The patch this nanobody covers on glycine cleavage system protein H from Crossiella is built mostly from loops and strands. It mixes oily leucine, proline and aromatic side chains with a couple of aspartates and some exposed backbone. All the structures and binding effects described here are computed predictions, and none has been measured.

The target sequence: MFVGHQTLRFTRDHTWVRLQGDTLRVGLTEVLTGGLTGLVEVGLPPLGGALHLLAPCGFLATRTWFGDLFTPAAGLVSERNELLFEDPGLVVRDPYESGWLFELRHTGDPLAGTLDGADYLELVSQVL

The starting nanobody: EVQLVESGGGLVQAGGSLRLSCVASGIILKNRRMAWYRQPPGNERDWVATIYGGETAYADSVKGRFTVSRDNAKNTLYLQMNSLEPEDTATYYCWDGFPGIWGQGTLVTVSS

Predicted structure:
């Protein structure tokens, strides 16, 4: 049942975005989070920080693995999910709701280069 | 399976140049955000450069000296490093992001 994800856009980095006016909420899809066994830390960008498309803005760490986060869109960080500092496992348990990462006020076309659900599903099926 | 293999590292004097390569198999680099990272001895891993589509970005410490590029026919990512300095000494890694595949790295040592 895909009803809760019909309004989301997706990236090839396995992030989802939800646009609400001039703000964009960002999280990770289950494709990425399903591989995060033993997630111990989530690094989030600072409030008010400027995010650039090709520069890392945060990180994910398990006991055995480390990876940087990249923003799906440029903008200024307006909110961040500080619950992840105490409970990084929310990212894995509830990636589309309570496991969101940060919000930003975008400065360009926030959906440029993003995929709808059908195109994202096709992408994921090709990576097998 | 996805595999990334770095090469081209070595010992070079300050002011010198090296070109690193990252050969990929199991993925197509053309449509991916690919990055170079480096880990100086005894220090944390640092982001160096990103390439995605036709766009590139660089860490401030290497901007103007390093150039990331890609050869789609050879499925190979490159890092051209010019005007090398001793602080560029590190093991260099390429990375495809997810599922967290890192290469084994290639060591660059810049002597003063």
């Amino acid at each position: 049942m895909f009803v809760g994800h019909q309004t989301l856009r997706f990236t090839r980095d396995h992030t989802w975005v939800r646009l609400q006016g001039d703000t964009l909420r960002v999280g990770l899809t289950e494709v990425l989070t399903g591989g995060l066994t033993g997630l111990v830390e989530v690094g989030l960008p600072p409030l008010g920080g400027a995010l650039h498309l090709l520069a890392p803005c945060g990180f994910l760490a398990t006991r055995t693995w480390f990876g940087d986060l990249f923003t799906p869109a440029a903008g200024l960080v307006s909110e961040r999910n500080e619950l992840l500092f105490e409970d990084p496992g929310l990212v894995v348990r509830d990636p589309y709701e309570s496991g969101w990462l940060f919000e930003l006020r975008h400065t360009g076309d926030p959906l440029a280069g993003t995929l709808d659900g059908a195109d994202y599903l096709e992408l994921v099926s090709q990576v097998l | 399976e996805v595999q990334l293999v770095e090469s081209g590292g070595g010992l070079v004097q300050a002011g010198g140049s090296l070109r690193l390569s990252c050969v990929a198999s199991g993925i197509i680099l053309k449509n991916r955000r690919m990055a170079w990272y480096r880990q100086p001895p005894g220090n944390e891993r640092d982001w160096v450069a990103t390439i995605y589509g036709g766009e590139t970005a660089y860490a401030d410490s290497v901007k103007g000296r390093f150039t990331v590029s890609r050869d789609n026919a050879k499925n190979t990512l490159y890092l051209q490093m010019n005007s090398l300095e001793p602080e560029d000494t590190a093991t260099y890694y390429c990375w495809d992001g997810f599922p967290g595949i890192w290469g084994q790295g290639t060591l660059v040592t810049v002597s003063s």

Residues are numbered sequentially along each chain, without an antibody numbering scheme. Each variant is compared with the parent sequence, meaning the best design so far, and every change is in the binder.

Q: Arg33 in CDR1 forms a salt bridge with target Asp13 and rests against target Phe70, while Thr56 in CDR2 only grazes target Leu54. What does R33K/T56N do?

A: It is inferior by the score. Lys33 keeps both interactions, Asn56 stays peripheral, and binder Ile27 even picks up target Leu128. The contacts do not explain the decline.

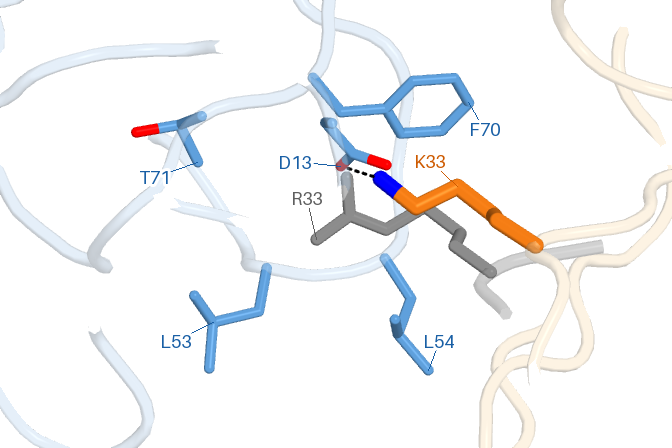
R33K near target Asp13 and Phe70, with the old side chain in gray, the new one in orange and target residues in blue. In every panel, a dashed line is a polar contact in that particular model; a bond that most other predictions lack is treated as absent in the text.

Q: Thr50 in CDR2 lies against target Leu54 and hydrogen bonds to its backbone. What happens with T50V/T56I, which also replaces the peripheral Thr56?

A: The pair is predicted to be very damaging, and no reliable complex emerges. Valine has nearly the shape of threonine but lacks its hydroxyl, so the missing hydrogen bond is a plausible cause, though Ile56 may contribute.

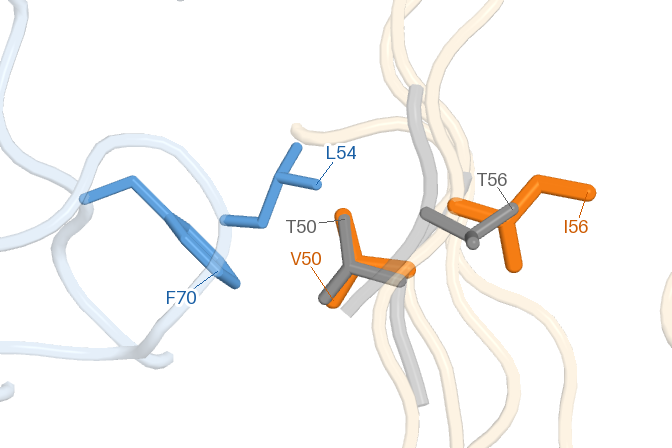
T50V/T56I beside target Leu54 and Phe70.

Q: How does T50D/T56S fare, putting polar residues at the same two positions by target Leu54?

A: It is far inferior by the score, and its placement is uncertain. Aspartate normally cannot donate a hydrogen bond as a hydroxyl can, and burying its charge beside a leucine is likely to be costly.

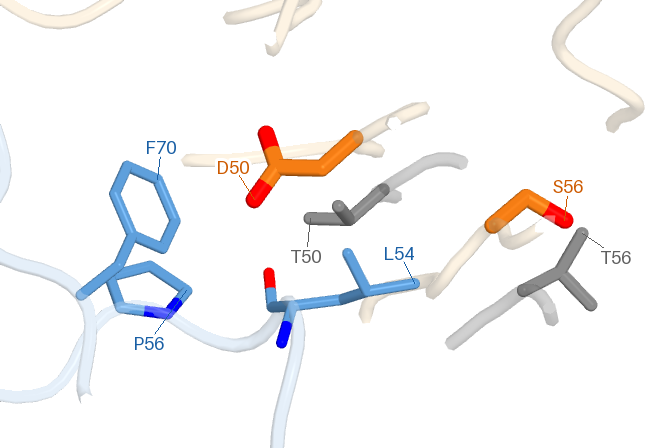
T50D/T56S with target Leu54, Pro56 and Phe70.

Q: Gly100 in CDR3 hydrogen bonds through its backbone to target Trp65. What comes of T50Q/G100S, which alters both it and the Thr50 link to target Leu54?

A: Binding is predicted to weaken sharply, with no trustworthy arrangement to inspect. Glutamine can donate a hydrogen bond but may be too long to place it where threonine does. The effect of Ser100 cannot be separated out.

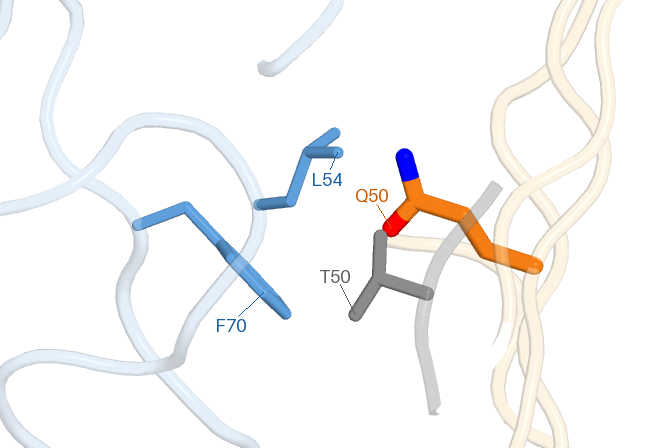
T50Q near target Leu54 and Phe70.

Q: T50N/T56D again replaces the threonine bonded to target Leu54 and the one that skims it. How does a shorter amide at position 50 compare?

A: This variant is also predicted to be very damaging and cannot be placed with confidence. Polarity alone seems insufficient at position 50, where threonine's compact shape and hydroxyl may both matter, although each replacement has come with a second change.

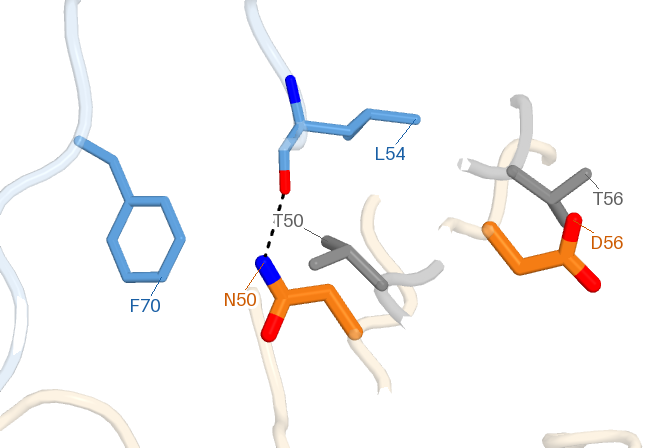
T50N/T56D alongside target Leu54 and Phe70.

Q: In CDR2, Tyr52 leans on target Leu54 and Glu55 just brushes it. What is the effect of Y52F/E55N?

A: The prediction is weaker binding. Phe52 largely loses touch with the leucine and Asn55 remains marginal. In CDR3, Trp95 gains target Trp65 and Pro99 gains target Leu32, but these may not make up for looser coverage of Leu54.

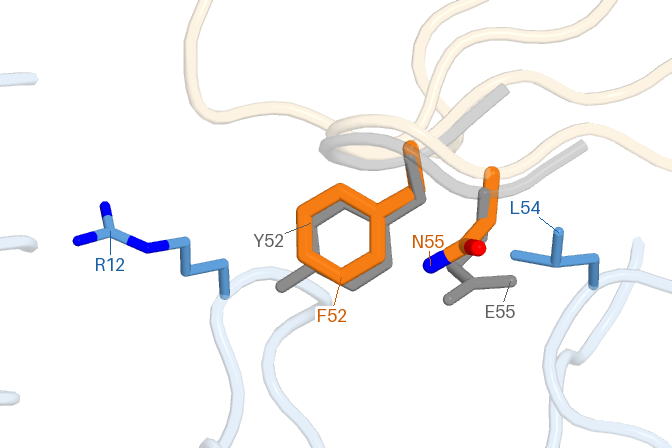
Y52F/E55N with target Arg12 and Leu54.

Q: Trp95 in CDR3 spreads across target Gly67, Asp68 and Phe70, whereas Thr56 hardly reaches target Leu54. What about T56Y/W95P?

A: By the score, it is inferior. Pro95 makes no lasting contact and Tyr56 stays on the margin. Binder Arg33 gains a hydrogen bond to the backbone of target Leu53, and binder Phe98 and Pro99 reach target Leu69 and Leu32, respectively. Losing the broad tryptophan ring probably outweighs these additions.

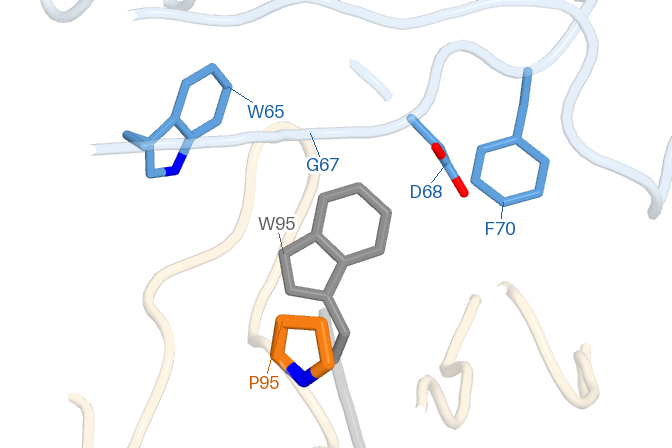
W95P facing target Trp65, Gly67, Asp68 and Phe70.

Q: Arg33 pairs with target Asp13 and touches target Phe70, and Pro99 in CDR3 sits at the edge of target Trp65. What follows from R33M/P99V?

A: A large loss of binding is predicted. Met33 still touches Asp13 and Phe70 but cannot form the salt bridge, while the backbone of Val99 hydrogen bonds to Trp65. This trade does not readily explain so large a fall, which may be particular to this combination in this parent.

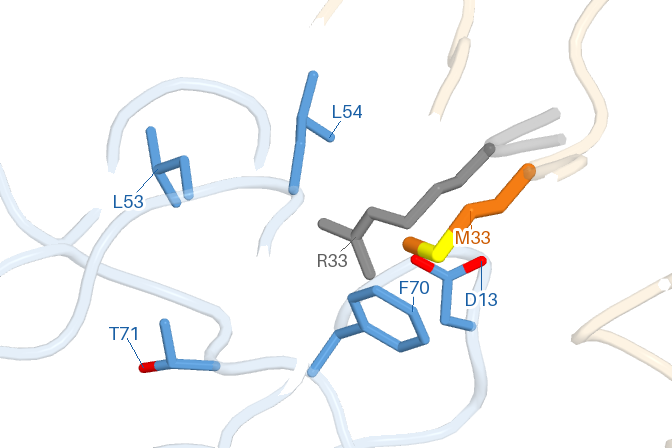
R33M among target Asp13, Leu53, Leu54 and Phe70.

Q: Tyr52 and Ala57, both in CDR2, each press against target Leu54. How does Y52L/A57N turn out?

A: It is predicted to be advantageous and becomes the parent sequence. Both new residues keep contact with Leu54, and Asn57 adds a hydrogen bond to the backbone of target Leu53. The gain may come from that extra polar link, from a good leucine-to-leucine fit, or from both.

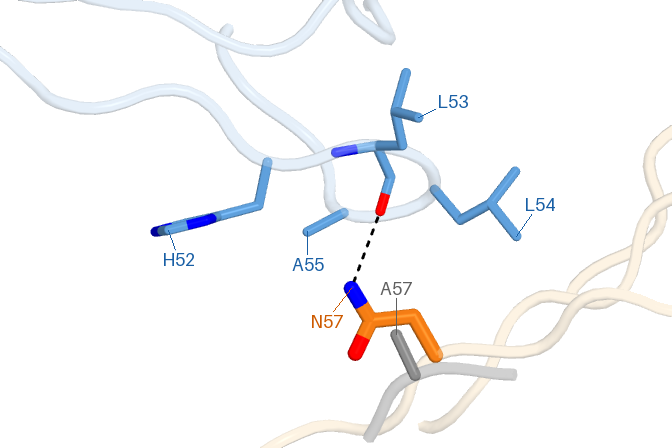
A57N next to target His52, Leu53, Leu54 and Ala55.

Q: Thr50 and Asn57 now bond to the backbone of target Leu54 and Leu53, respectively, and both touch Leu54. What does T50F/N57L do?

A: The score puts it far below the parent, and no convincing complex is found. Neither new side chain can form those hydrogen bonds, and phenylalanine may also crowd position 50. Greasy side chains seem a poor exchange for links to this backbone.

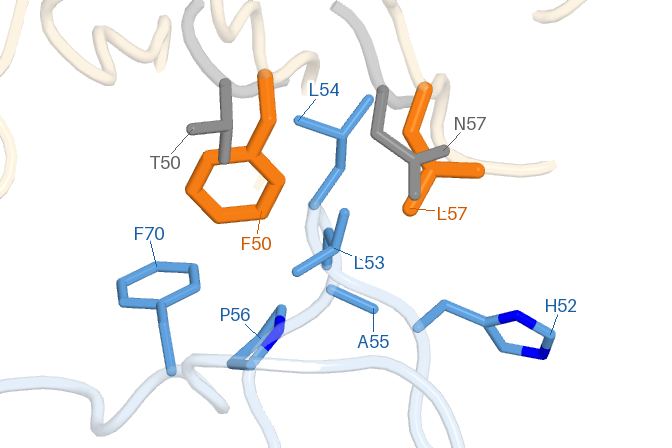
T50F/N57L along target residues His52 to Pro56, with Phe70 nearby.

Q: Arg33 still meets target Asp13 and Phe70, and Phe98 in CDR3 lies on target His14 and Leu32. What is the result of R33M/F98L?

A: The pair is predicted to strengthen binding and is carried forward. Met33 gives up the salt bridge and nestles against target Leu54 and Phe70. Leu98 touches target Leu32, Leu60, Trp65, Gly67 and Leu69, suggesting that it fits this nonpolar patch better than a flat ring. Neither change is isolated, but the salt bridge appears dispensable in this setting.

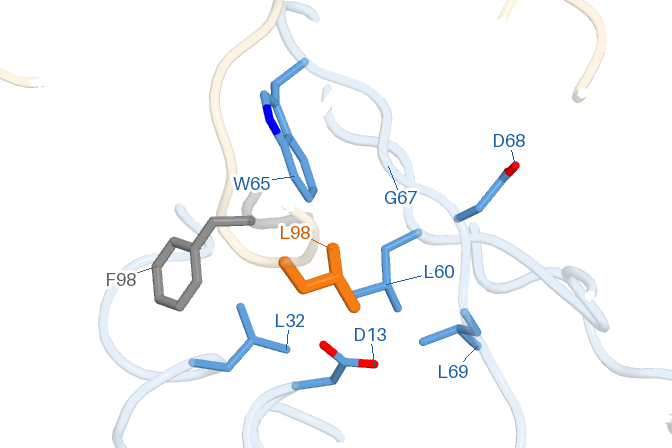
F98L with target Leu32, Leu60, Trp65, Gly67 and Leu69.

Q: Gly53 in CDR2 and Gly97 in CDR3 have no persistent contact with the target. What happens when G53D/G97A gives them side chains?

A: The variant is superior by the score and takes over as parent. Asp53 forms a salt bridge with target Arg12, Ala97 meets target Asp13, and the binder shifts. Its Ile27 gains target Val127, Leu52 gains target Arg12, and Leu98 trades target Leu32 for His14, while Trp95 leaves target Gly67 and Asp68. The new charge pair plausibly helps hold this arrangement.

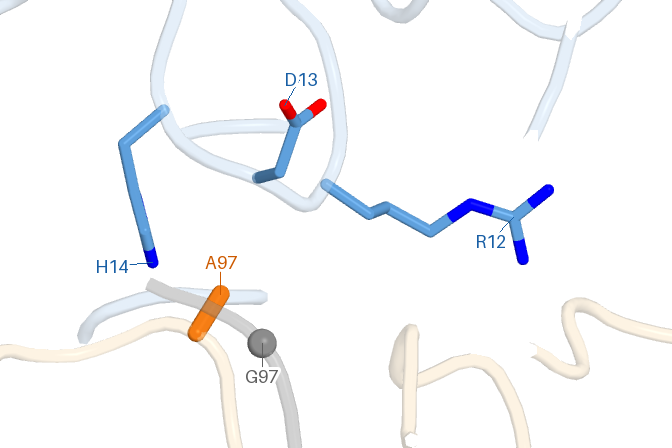
G97A beside target Arg12, Asp13 and His14.

Q: Leu52 now touches target Arg12 and Leu54, and Ala97 touches target Asp13. How does L52M/A97G compare?

A: It is predicted to be tolerated, with about the same result, so the parent stays. Met52 keeps both contacts, while Gly97 leaves Asp13 and only skims target Leu32. Binder Asn31, Trp95 and Pro99 gain target Leu123, Gly67 and Gly35, respectively, and Ile27 loses target Val127. Ala97 seems inessential, which hints that Asp53 contributed more to the previous step.

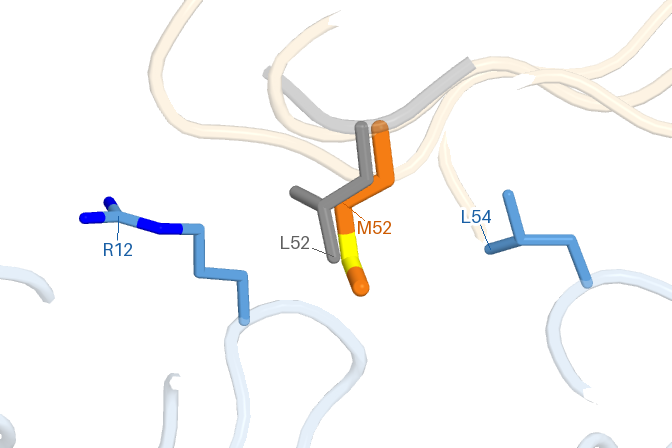
L52M near target Arg12 and Leu54.

Q: Glu55 is at the fringe of target Leu54, while Asn57 touches that leucine and bonds to the backbone of target Leu53. What comes of E55Y/N57Y?

A: Binding is predicted to weaken. Tyr55 stays at the fringe, and Tyr57 covers target His52, Leu54 and Ala55 without the hydrogen bond. Binder Leu98 gains target Val31 as Pro99 loses target Leu32. Wider contact at position 57 seems not to replace a well-placed polar bond.

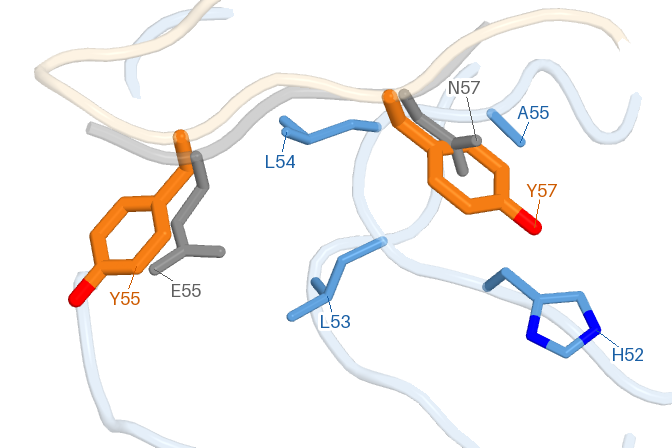
N57Y/E55Y along target His52, Leu53, Leu54 and Ala55.

Q: Ile27 in CDR1 reaches Val127 in the target's C-terminal helix, and Asp53 pairs with target Arg12. What does I27V/D53S do?

A: This pair is predicted to be damaging. Neither new residue holds a stable contact. Valine is probably too short to reach the helix and serine lacks the charge for a salt bridge, so either loss could be responsible.

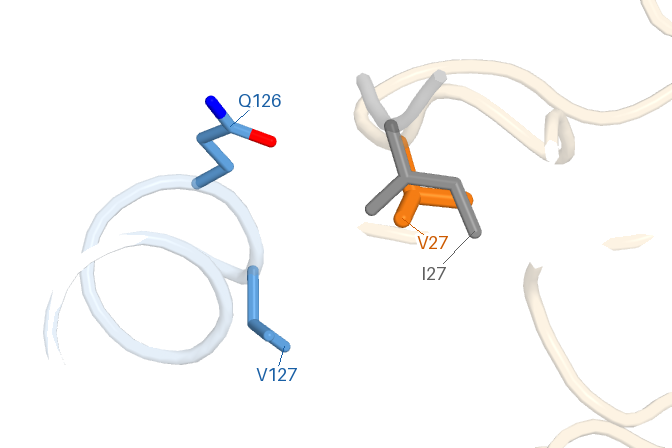
I27V near target Gln126 and Val127.

Q: D53Y/E55V replaces the aspartate paired with target Arg12 and the glutamate grazing target Leu54. How does it fare?

A: It is far inferior by the score, with no dependable binding position. Removing both negative charges near the arginine, and putting a bulky ring in place of its partner, may unsettle this side of the interface.

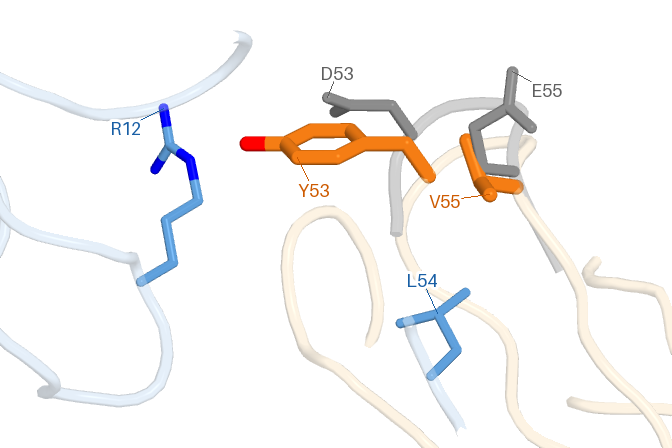
D53Y/E55V with target Arg12 and Leu54.

Q: In CDR3, Pro99 contacts target Leu32 and Trp65, and Gly100 now only brushes Trp65. What is the effect of P99V/G100L?

A: Stronger binding is predicted, and both changes are kept. Val99 moves onto target Val127 and Leu128, and Leu100 settles against target His14. Binder Leu98 gains target Leu123 and a hydrogen bond from its own backbone to His14, while Met33 loses target Leu54. Replacing proline and glycine probably reshapes the loop so that its aliphatic side chains meet the target's nonpolar C-terminal end. P99V was earlier part of a much inferior variant, so its value seems to depend on the surrounding sequence.

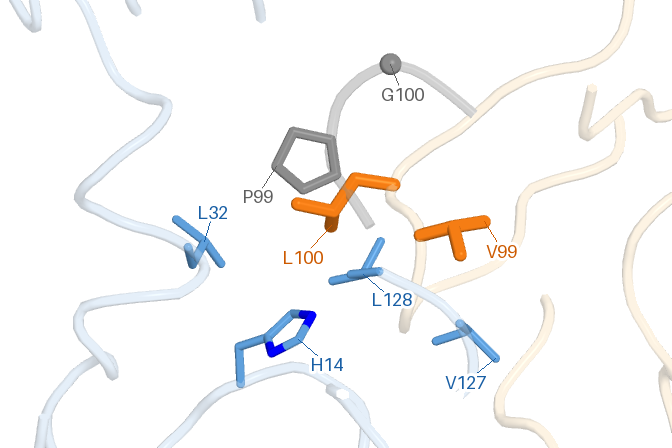
P99V/G100L with target His14, Leu32, Val127 and Leu128, showing the old binder laid onto the new pose.

This variant is the best overall, far superior to the start by the score and with a confidently predicted interface. It carries R33M/Y52L/G53D/A57N/G97A/F98L/P99V/G100L.

The final sequence: EVQLVESGGGLVQAGGSLRLSCVASGIILKNRMMAWYRQPPGNERDWVATILDGETNYADSVKGRFTVSRDNAKNTLYLQMNSLEPEDTATYYCWDALVLIWGQGTLVTVSS

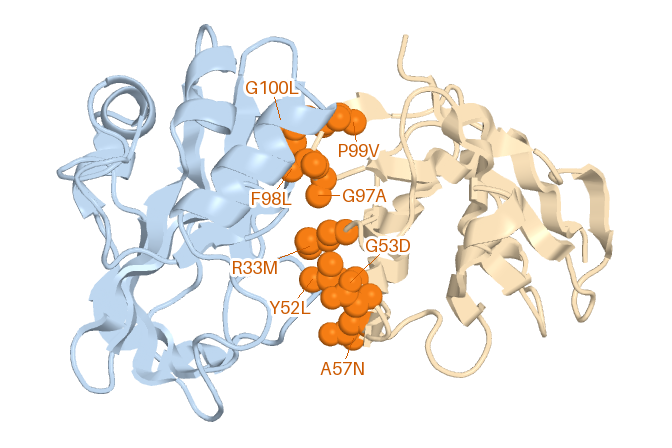
The whole final complex, with the target in pale blue, the binder in pale orange and side chains that differ from the start as orange spheres.

The predictions favor a binder that grips the target's Leu53 and Leu54 backbone with small polar side chains, threonine at 50 and asparagine at 57, and covers the Leu54 side chain with leucine or methionine at 52. They also favor aspartate at 53 opposite target Arg12, which the backbone of binder Asn31 bonds to as well.

The rest is largely nonpolar. Binder Met33 and Trp95 cover target Phe70, and aliphatic residues at 98 to 100 meet target His14, Leu123, Val127 and Leu128. In the framework, Tyr37 bonds to target Asp68 and Trp47 lies over target Ala55 and Pro56, though neither was varied.

Above all, the predictions argue against replacing Thr50. They also disfavor hydrophobic residues at 57, removing the charge at 53 and proline at 95. Because the changes came in pairs, each of these preferences is an inference, and a residue's predicted value can shift with its neighbors.